# Nanobody edits against the Blumeria hordei effector CSEP0081

CSEP0081 is a putative effector protein from Blumeria hordei, the barley powdery mildew fungus.

Target sequence, possibly one domain of the protein: MKFSNIPEITTILSLFTSLCATQGVNSGNAKYNCSGVIFYSESINASTAMASTINIGSLNGYPAPYPVYGLSGTAPYHLFPMVKDVMVYAGGVVSKFFLIIDINDIEQGMVYVREGYEGYLPCTAM

The starting binder was a 114-residue nanobody, numbered here sequentially rather than by an antibody scheme: QVQLVESGGGLVQAGGSLRLSCAASGSISNILLTGWYRQAPGKQRELVAAITGAGSITYADSVKGRFTLSRDNAKNTVYLQMNSLKPEDTAVYYCNVNRGDAYWGQGTQVTVSS

Modelled complex:
Amino acid sequence: MKFSNIPEITTILSLFTSLCATQGVNSGNAKYNCSGVIFYSESINASTAMASTINIGSLNGYPAPYPVYGLSGTAPYHLFPMVKDVMVYAGGVVSKFFLIIDINDIEQGMVYVREGYEGYLPCTAM
Amino acid sequence: QVQLVESGGGLVQAGGSLRLSCAASGSISNILLTGWYRQAPGKQRELVAAITGAGSITYADSVKGRFTLSRDNAKNTVYLQMNSLKPEDTAVYYCNVNRGDAYWGQGTQVTVSS
Repeated sequence: MKFSNIPEITTILSLFTSLCATQGVNSGNAKYNCSGVIFYSESINASTAMASTINIGSLNGYPAPYPVYGLSGTAPYHLFPMVKDVMVYAGGVVSKFFLIIDINDIEQGMVYVREGYEGYLPCTAM
Repeated sequence: QVQLVESGGGLVQAGGSLRLSCAASGSISNILLTGWYRQAPGKQRELVAAITGAGSITYADSVKGRFTLSRDNAKNTVYLQMNSLKPEDTAVYYCNVNRGDAYWGQGTQVTVSS
């Protein structure tokens, strides 16, 4: 917000309008940018809760093991699908985006896959 | 410090209906996810239906079109209306509330006879 004062009425109005417009799937703060697809905190938090509640592998093979190291949480880690415009994945077609959950059921970021690239790419924290 | 009480289970013939209730009490602010899960003997617990804090509802494919989840925020209660019940719906049904930590009800038995 960079104007004279009052991050200016326009900017305050923009922020207020933006908050009103993000109800539902886009509720909460923008948290990860996965190659231009934005995931928001309410969806991430609800998806973390779902992943921690169901048994490993019980939903189309998810949560699925993610055998990596170097993340800040506590291994082992699991991936849970995230789908654009879907609040919480509950089955069906798996997209290319995944939430990372540690052993303590704490979210550790997101990754995505890209056609033609082997492996996972990190989503950018916002 | 969330207490969950499930009710509404029982014995019903195939094609029949039941309505489950899950009443939450205690420290029930900031709920992220509330829902129903079921476990048949010898099987893993599976999702049936869940609702987010924002009100988005998700159903397992096996129950879509037959089960309806609803929420009464004034009573801190979620309901699962189960119609067109089949023998394969027989299970213990558990309510779960997650607010960053998880709370489970005691379970209510649903038995569908053919």

The site spanned a helical face of the target, including E42, A46, A49, M50 and T53, and neighboring loops bearing I54, M87 and A90. The nanobody met this largely nonpolar surface with all three CDRs and its framework residues Y37, L47 and W104.

Every structure and binding effect described here was computed, and none was measured. Each trial made one edit to the best design so far, called the parent.

## Trial 1: L33Y

L33Y put an aromatic ring in CDR1, where leucine had packed against target A49 and M50. With this edit, the binder was predicted to rank far below the parent. No reliable pose emerged, perhaps because the rigid, polar-tipped tyrosine could not reproduce leucine's fit against the helix.

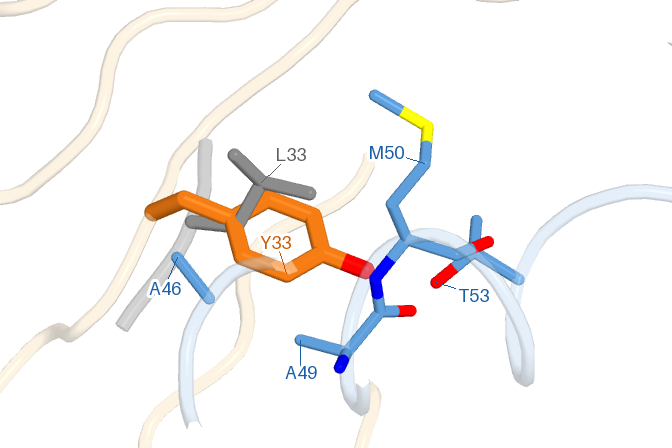
L33Y overlaid on the parent's pose near target A49 and M50, with the old side chain gray, the new one orange and target residues blue. In every panel, a dashed line is a polar contact in that particular model; a bond that most other predictions lack is treated as absent in the text.

## Trial 2: S56R

S56R replaced a CDR2 serine that rested on target M87. Relative to the parent, the predicted interaction became much weaker, and the binder could not be placed with confidence. A long, charged side chain was probably hard to accommodate beside this nonpolar loop.

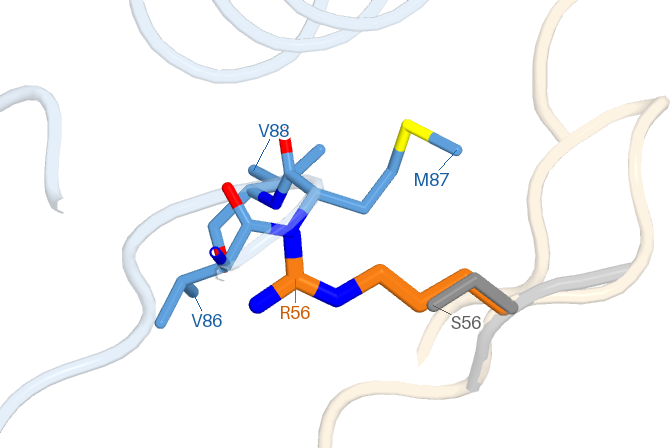
S56R overlaid on the parent's pose beside target V86, M87 and V88.

## Trial 3: L32S

L32S exchanged the CDR1 leucine lying against target A49 for a small polar residue. The computed verdict was a severely impaired binder, with no dependable pose. Leucine's nonpolar bulk may have been needed to cover the alanine or to hold CDR1 in shape.

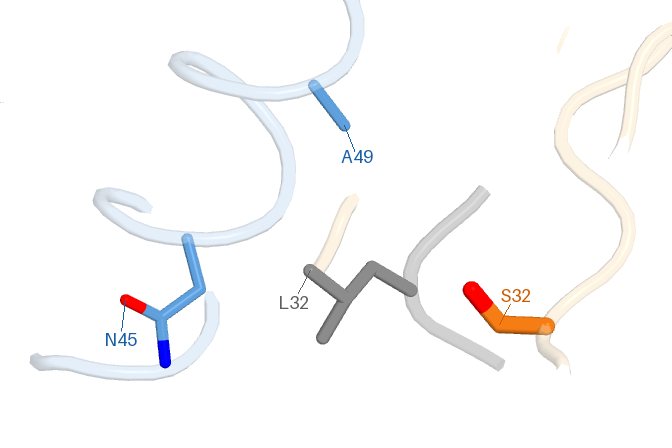
L32S overlaid on the parent's pose near target N45 and A49.

## Trial 4: G53Y

G53Y added a large side chain at a CDR2 glycine that only grazed target E42. The predicted effect on binding was strongly unfavorable, and the placement became uncertain. The ring may have lacked room, or the turn may have required backbone angles that glycine adopts most easily.

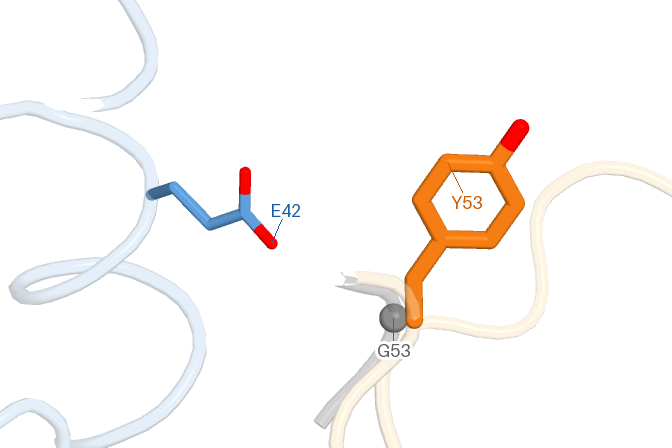
G53Y overlaid on the parent's pose next to target E42.

## Trial 5: A50V

A50V enlarged a CDR2 alanine that had made only marginal contact with target M50. With valine, the binder was expected to rank above the parent, and the edit was carried forward.

Binder V50 now packed against the methionine, and binder A54 gained packing against target E42. The two added methyl groups probably filled spare space beside M50 without bringing a polar group into a nonpolar patch.

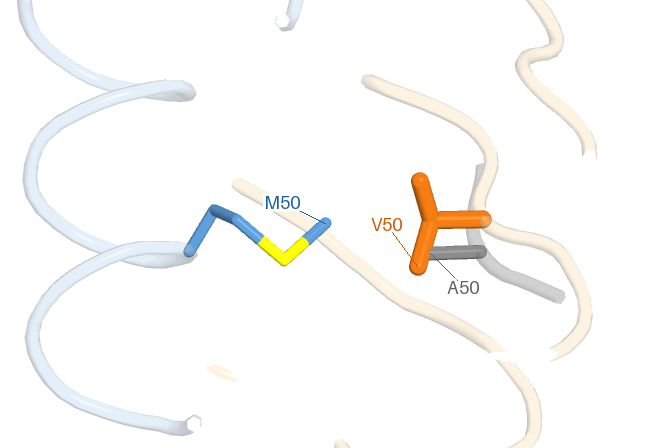
A50V beside target M50.

## Trial 6: Y59R

Y59R swapped a CDR2 tyrosine that brushed target A90 for a charged residue. Relative to the parent, now carrying V50, the modelled interaction was weaker. Arginine made the same glancing contact, so the contacts did not explain the loss.

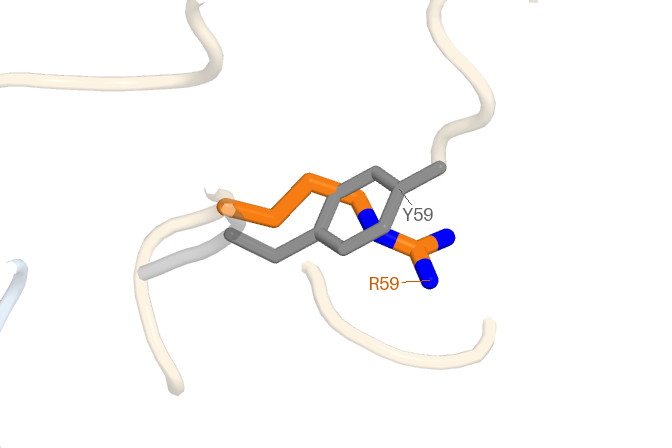
Y59R, with no target residue close enough to be drawn.

## Trial 7: N96Y

N96Y changed a CDR3 asparagine that, in this parent, only just reached target T53. The variant was predicted to be badly impaired and yielded no trustworthy pose. So light a contact hardly accounted for this, though the small amide may have helped support CDR3.

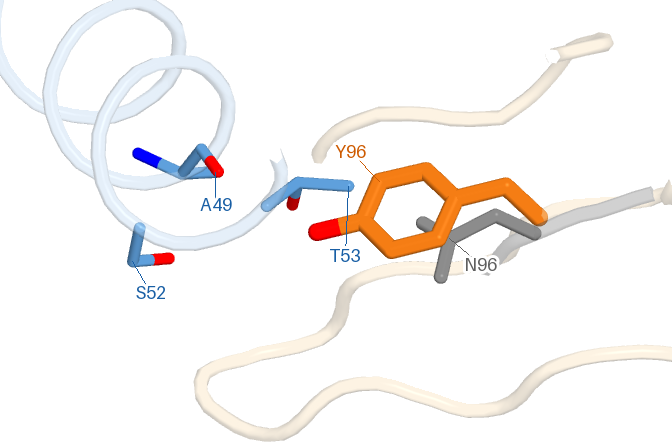
N96Y overlaid on the parent's pose near target A49, S52 and T53.

## Trial 8: L32Q

L32Q tried a longer polar residue in place of the CDR1 leucine on target A49. Its computed effect on binding was highly unfavorable.

The binder took a different pose, in which Q32 packed against target V113, G119 and Y120 and hydrogen-bonded to the G119 backbone. New contacts in a different pose were thus no sign of progress. Together with serine, glutamine suggested that the original arrangement depended on nonpolar character here.

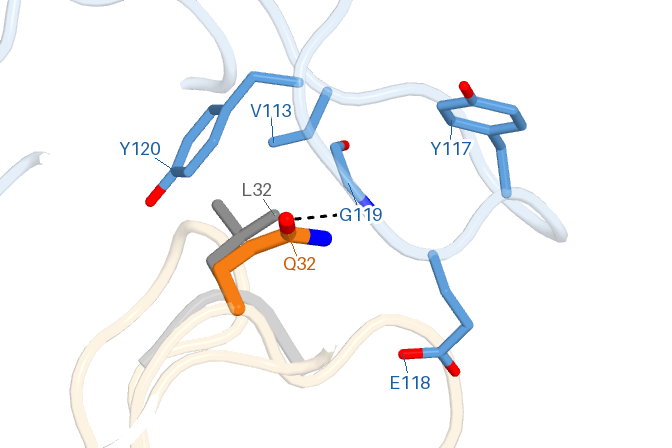
L32Q near target V113, G119 and Y120, with the old binder laid onto the new pose.

## Trial 9: L33A

L33A trimmed the CDR1 leucine on target A49 and M50 to a methyl group. With alanine, the binder fell far below the parent in the predicted ranking and had no convincing pose. Alanine was nonpolar too, but presumably too short to cover both residues.

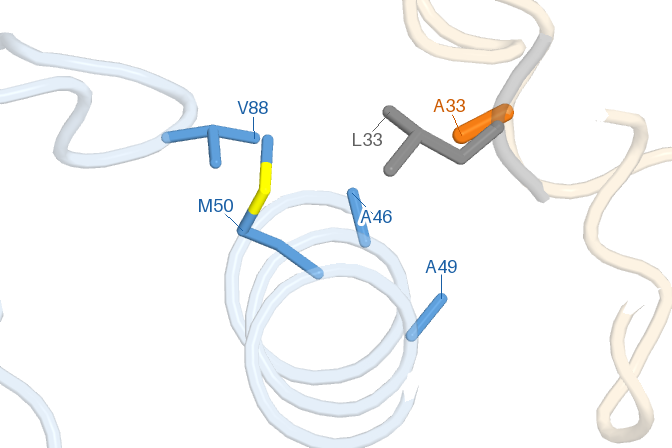
L33A overlaid on the parent's pose near target A46, A49 and M50.

## Trial 10: N96L

L was similar in size to the CDR3 asparagine skimming target T53, so N96L mainly removed its polarity. Relative to the parent, the interaction was predicted to be far weaker, with no secure placement. Excess bulk alone therefore seemed an unlikely explanation for this position's sensitivity.

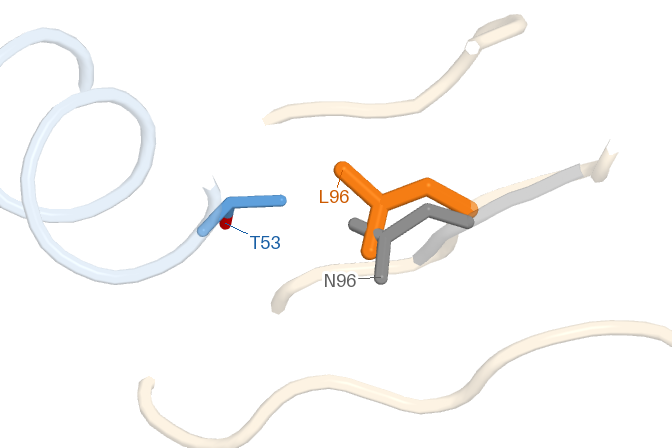
N96L overlaid on the parent's pose beside target T53.

## Trial 11: N96I

N96I introduced a beta-branched side chain at the same light CDR3 contact with target T53. The computed verdict was a greatly impaired binder, again without a reliable pose. All three replacements had removed the amide, which pointed to a role for its hydrogen bonding, possibly within the nanobody, although no contact demonstrated one.

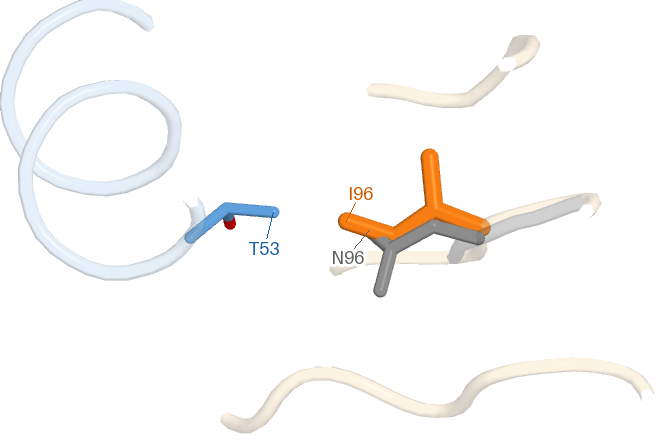
N96I overlaid on the parent's pose beside target T53.

## Trial 12: A54S

A54S added a hydroxyl to a CDR2 alanine that packed against target E42 and hydrogen-bonded to it through the backbone. The predicted effect on binding was favorable, and S54 joined V50 in the parent.

Serine kept the backbone bond and traded the packing for a side-chain hydrogen bond to E42. A small donor probably suited the glutamate's carboxylate better than a methyl group did, while needing little extra room.

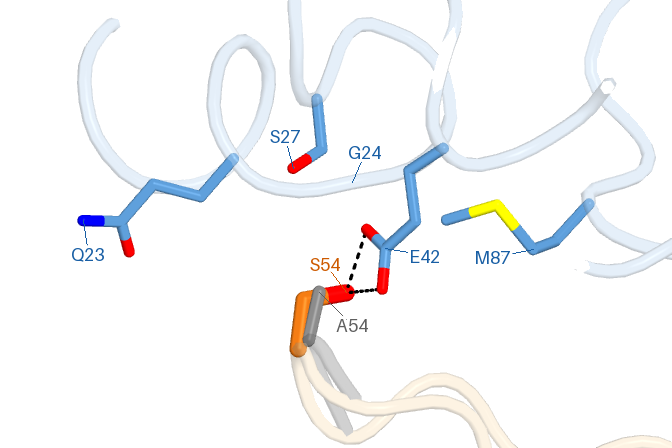
A54S near target S27, E42 and M87.

## Trial 13: S56N

S56N placed an amide at the CDR2 serine resting on target M87. With this edit, the binder was expected to rank alongside the parent, so serine stayed. Asparagine packed against M87 just as serine had. Given the arginine result, the position appeared to tolerate compact neutral residues without rewarding the extra atoms.

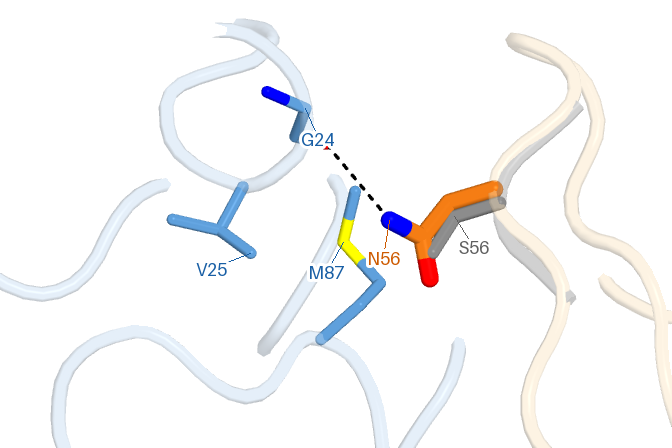
S56N near target G24, V25 and M87.

## Trial 14: L33W

L33W brought the largest aromatic side chain to the CDR1 contact with target A49 and M50. Relative to the parent, the modelled interaction was much weaker, and no pose was well supported. Two larger residues and a smaller one had now fared similarly, suggesting that leucine's size and shape mattered more than hydrophobicity alone.

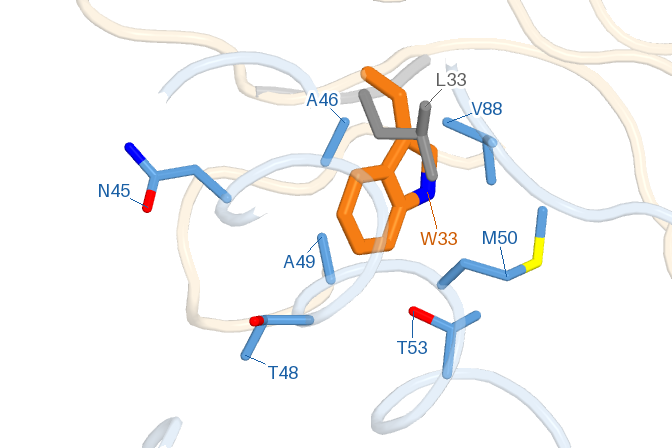
L33W overlaid on the parent's pose near target A46, A49, M50 and T53.

## Trial 15: T52Y

T52Y replaced a CDR2 threonine that by this stage hydrogen-bonded to target E42. The variant was predicted to be heavily impaired, and its position on the target was unresolved. Tyrosine also has a hydroxyl, but holds it much farther from the backbone, so it probably lost the bond while crowding the interface.

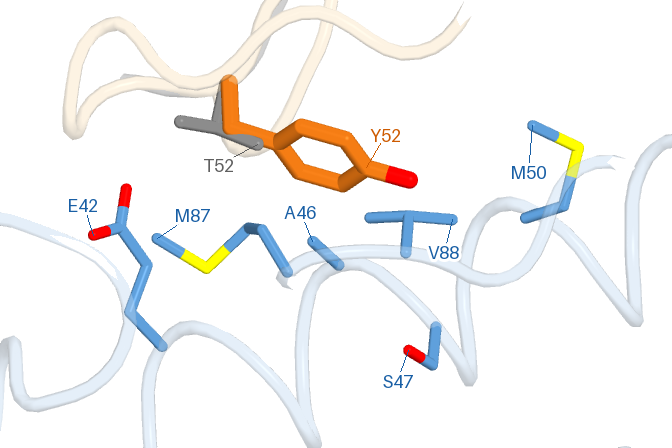
T52Y overlaid on the parent's pose near target E42, A46, M50 and M87.

## Trial 16: T58N

T58N exchanged the CDR2 threonine packed against target A90 for an amide. Its computed effect on binding was favorable, and the edit was kept.

N58 gave up that packing and hydrogen-bonded to the backbone of target V88. Elsewhere, binder T52 gained packing against target M87, and framework D61 bonded to the backbone of target G92. Asparagine's longer polar reach probably let it use the backbone of an otherwise nonpolar loop, and the accompanying contacts may have shared in the gain.

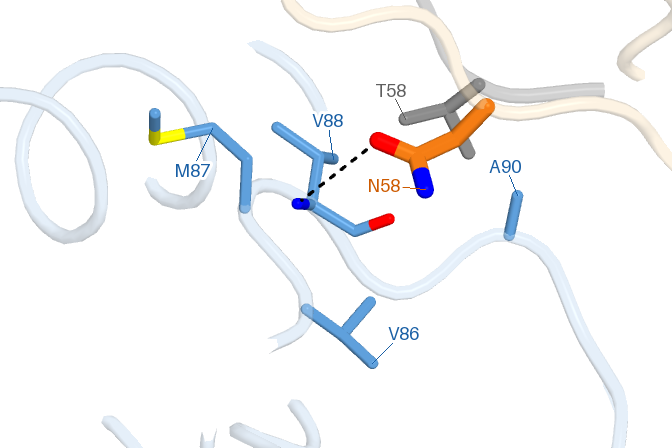
T58N beside target V86, M87, V88 and A90.

## The resulting design

The best design combined A50V, A54S and T58N, all in CDR2. It was predicted to bind far better than the starting nanobody, and its interface was modelled with confidence.

Final sequence: QVQLVESGGGLVQAGGSLRLSCAASGSISNILLTGWYRQAPGKQRELVAVITGSGSINYADSVKGRFTLSRDNAKNTVYLQMNSLKPEDTAVYYCNVNRGDAYWGQGTQVTVSS

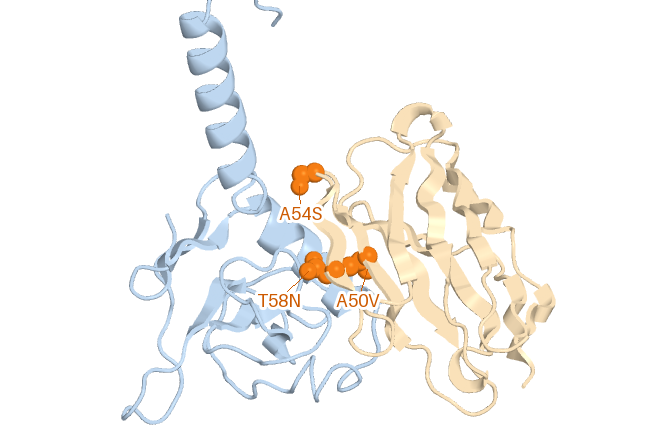
The whole final complex, with the target pale blue, the binder pale orange and the side chains that differ from the start as orange spheres.

## What the predictions favor on this target

The predictions favored closely fitted aliphatic side chains on the target's helical patch: binder L33 against A49 and M50, and binder V50 against M50. Around them, binder L47 packed against target M50 and A90, binder N98 against target A49, and binder Y37 and W104 against target T53, whose backbone also bonded to binder R45. These surrounding positions were never edited, so their preferences remained untested.

At target E42, the predictions favored small hydrogen-bond donors, supplied by the hydroxyls of binder T52 and S54 and the backbones of binder G53 and S54. The target loop from M87 to G92 suited a compact neutral residue at binder position 56 and polar groups able to reach its backbone, as binder N58 and D61 did.

The edits to avoid, by these predictions, were aromatic rings at binder positions 33, 52 and 53, shortening L33, polar replacements for L32, arginine at 56 or 59, and aliphatic or aromatic replacements for N96. Binder G53, Y59 and N96 had only faint contacts when edited, yet every change to them lowered predicted binding, so a light contact did not mean a position was free to vary.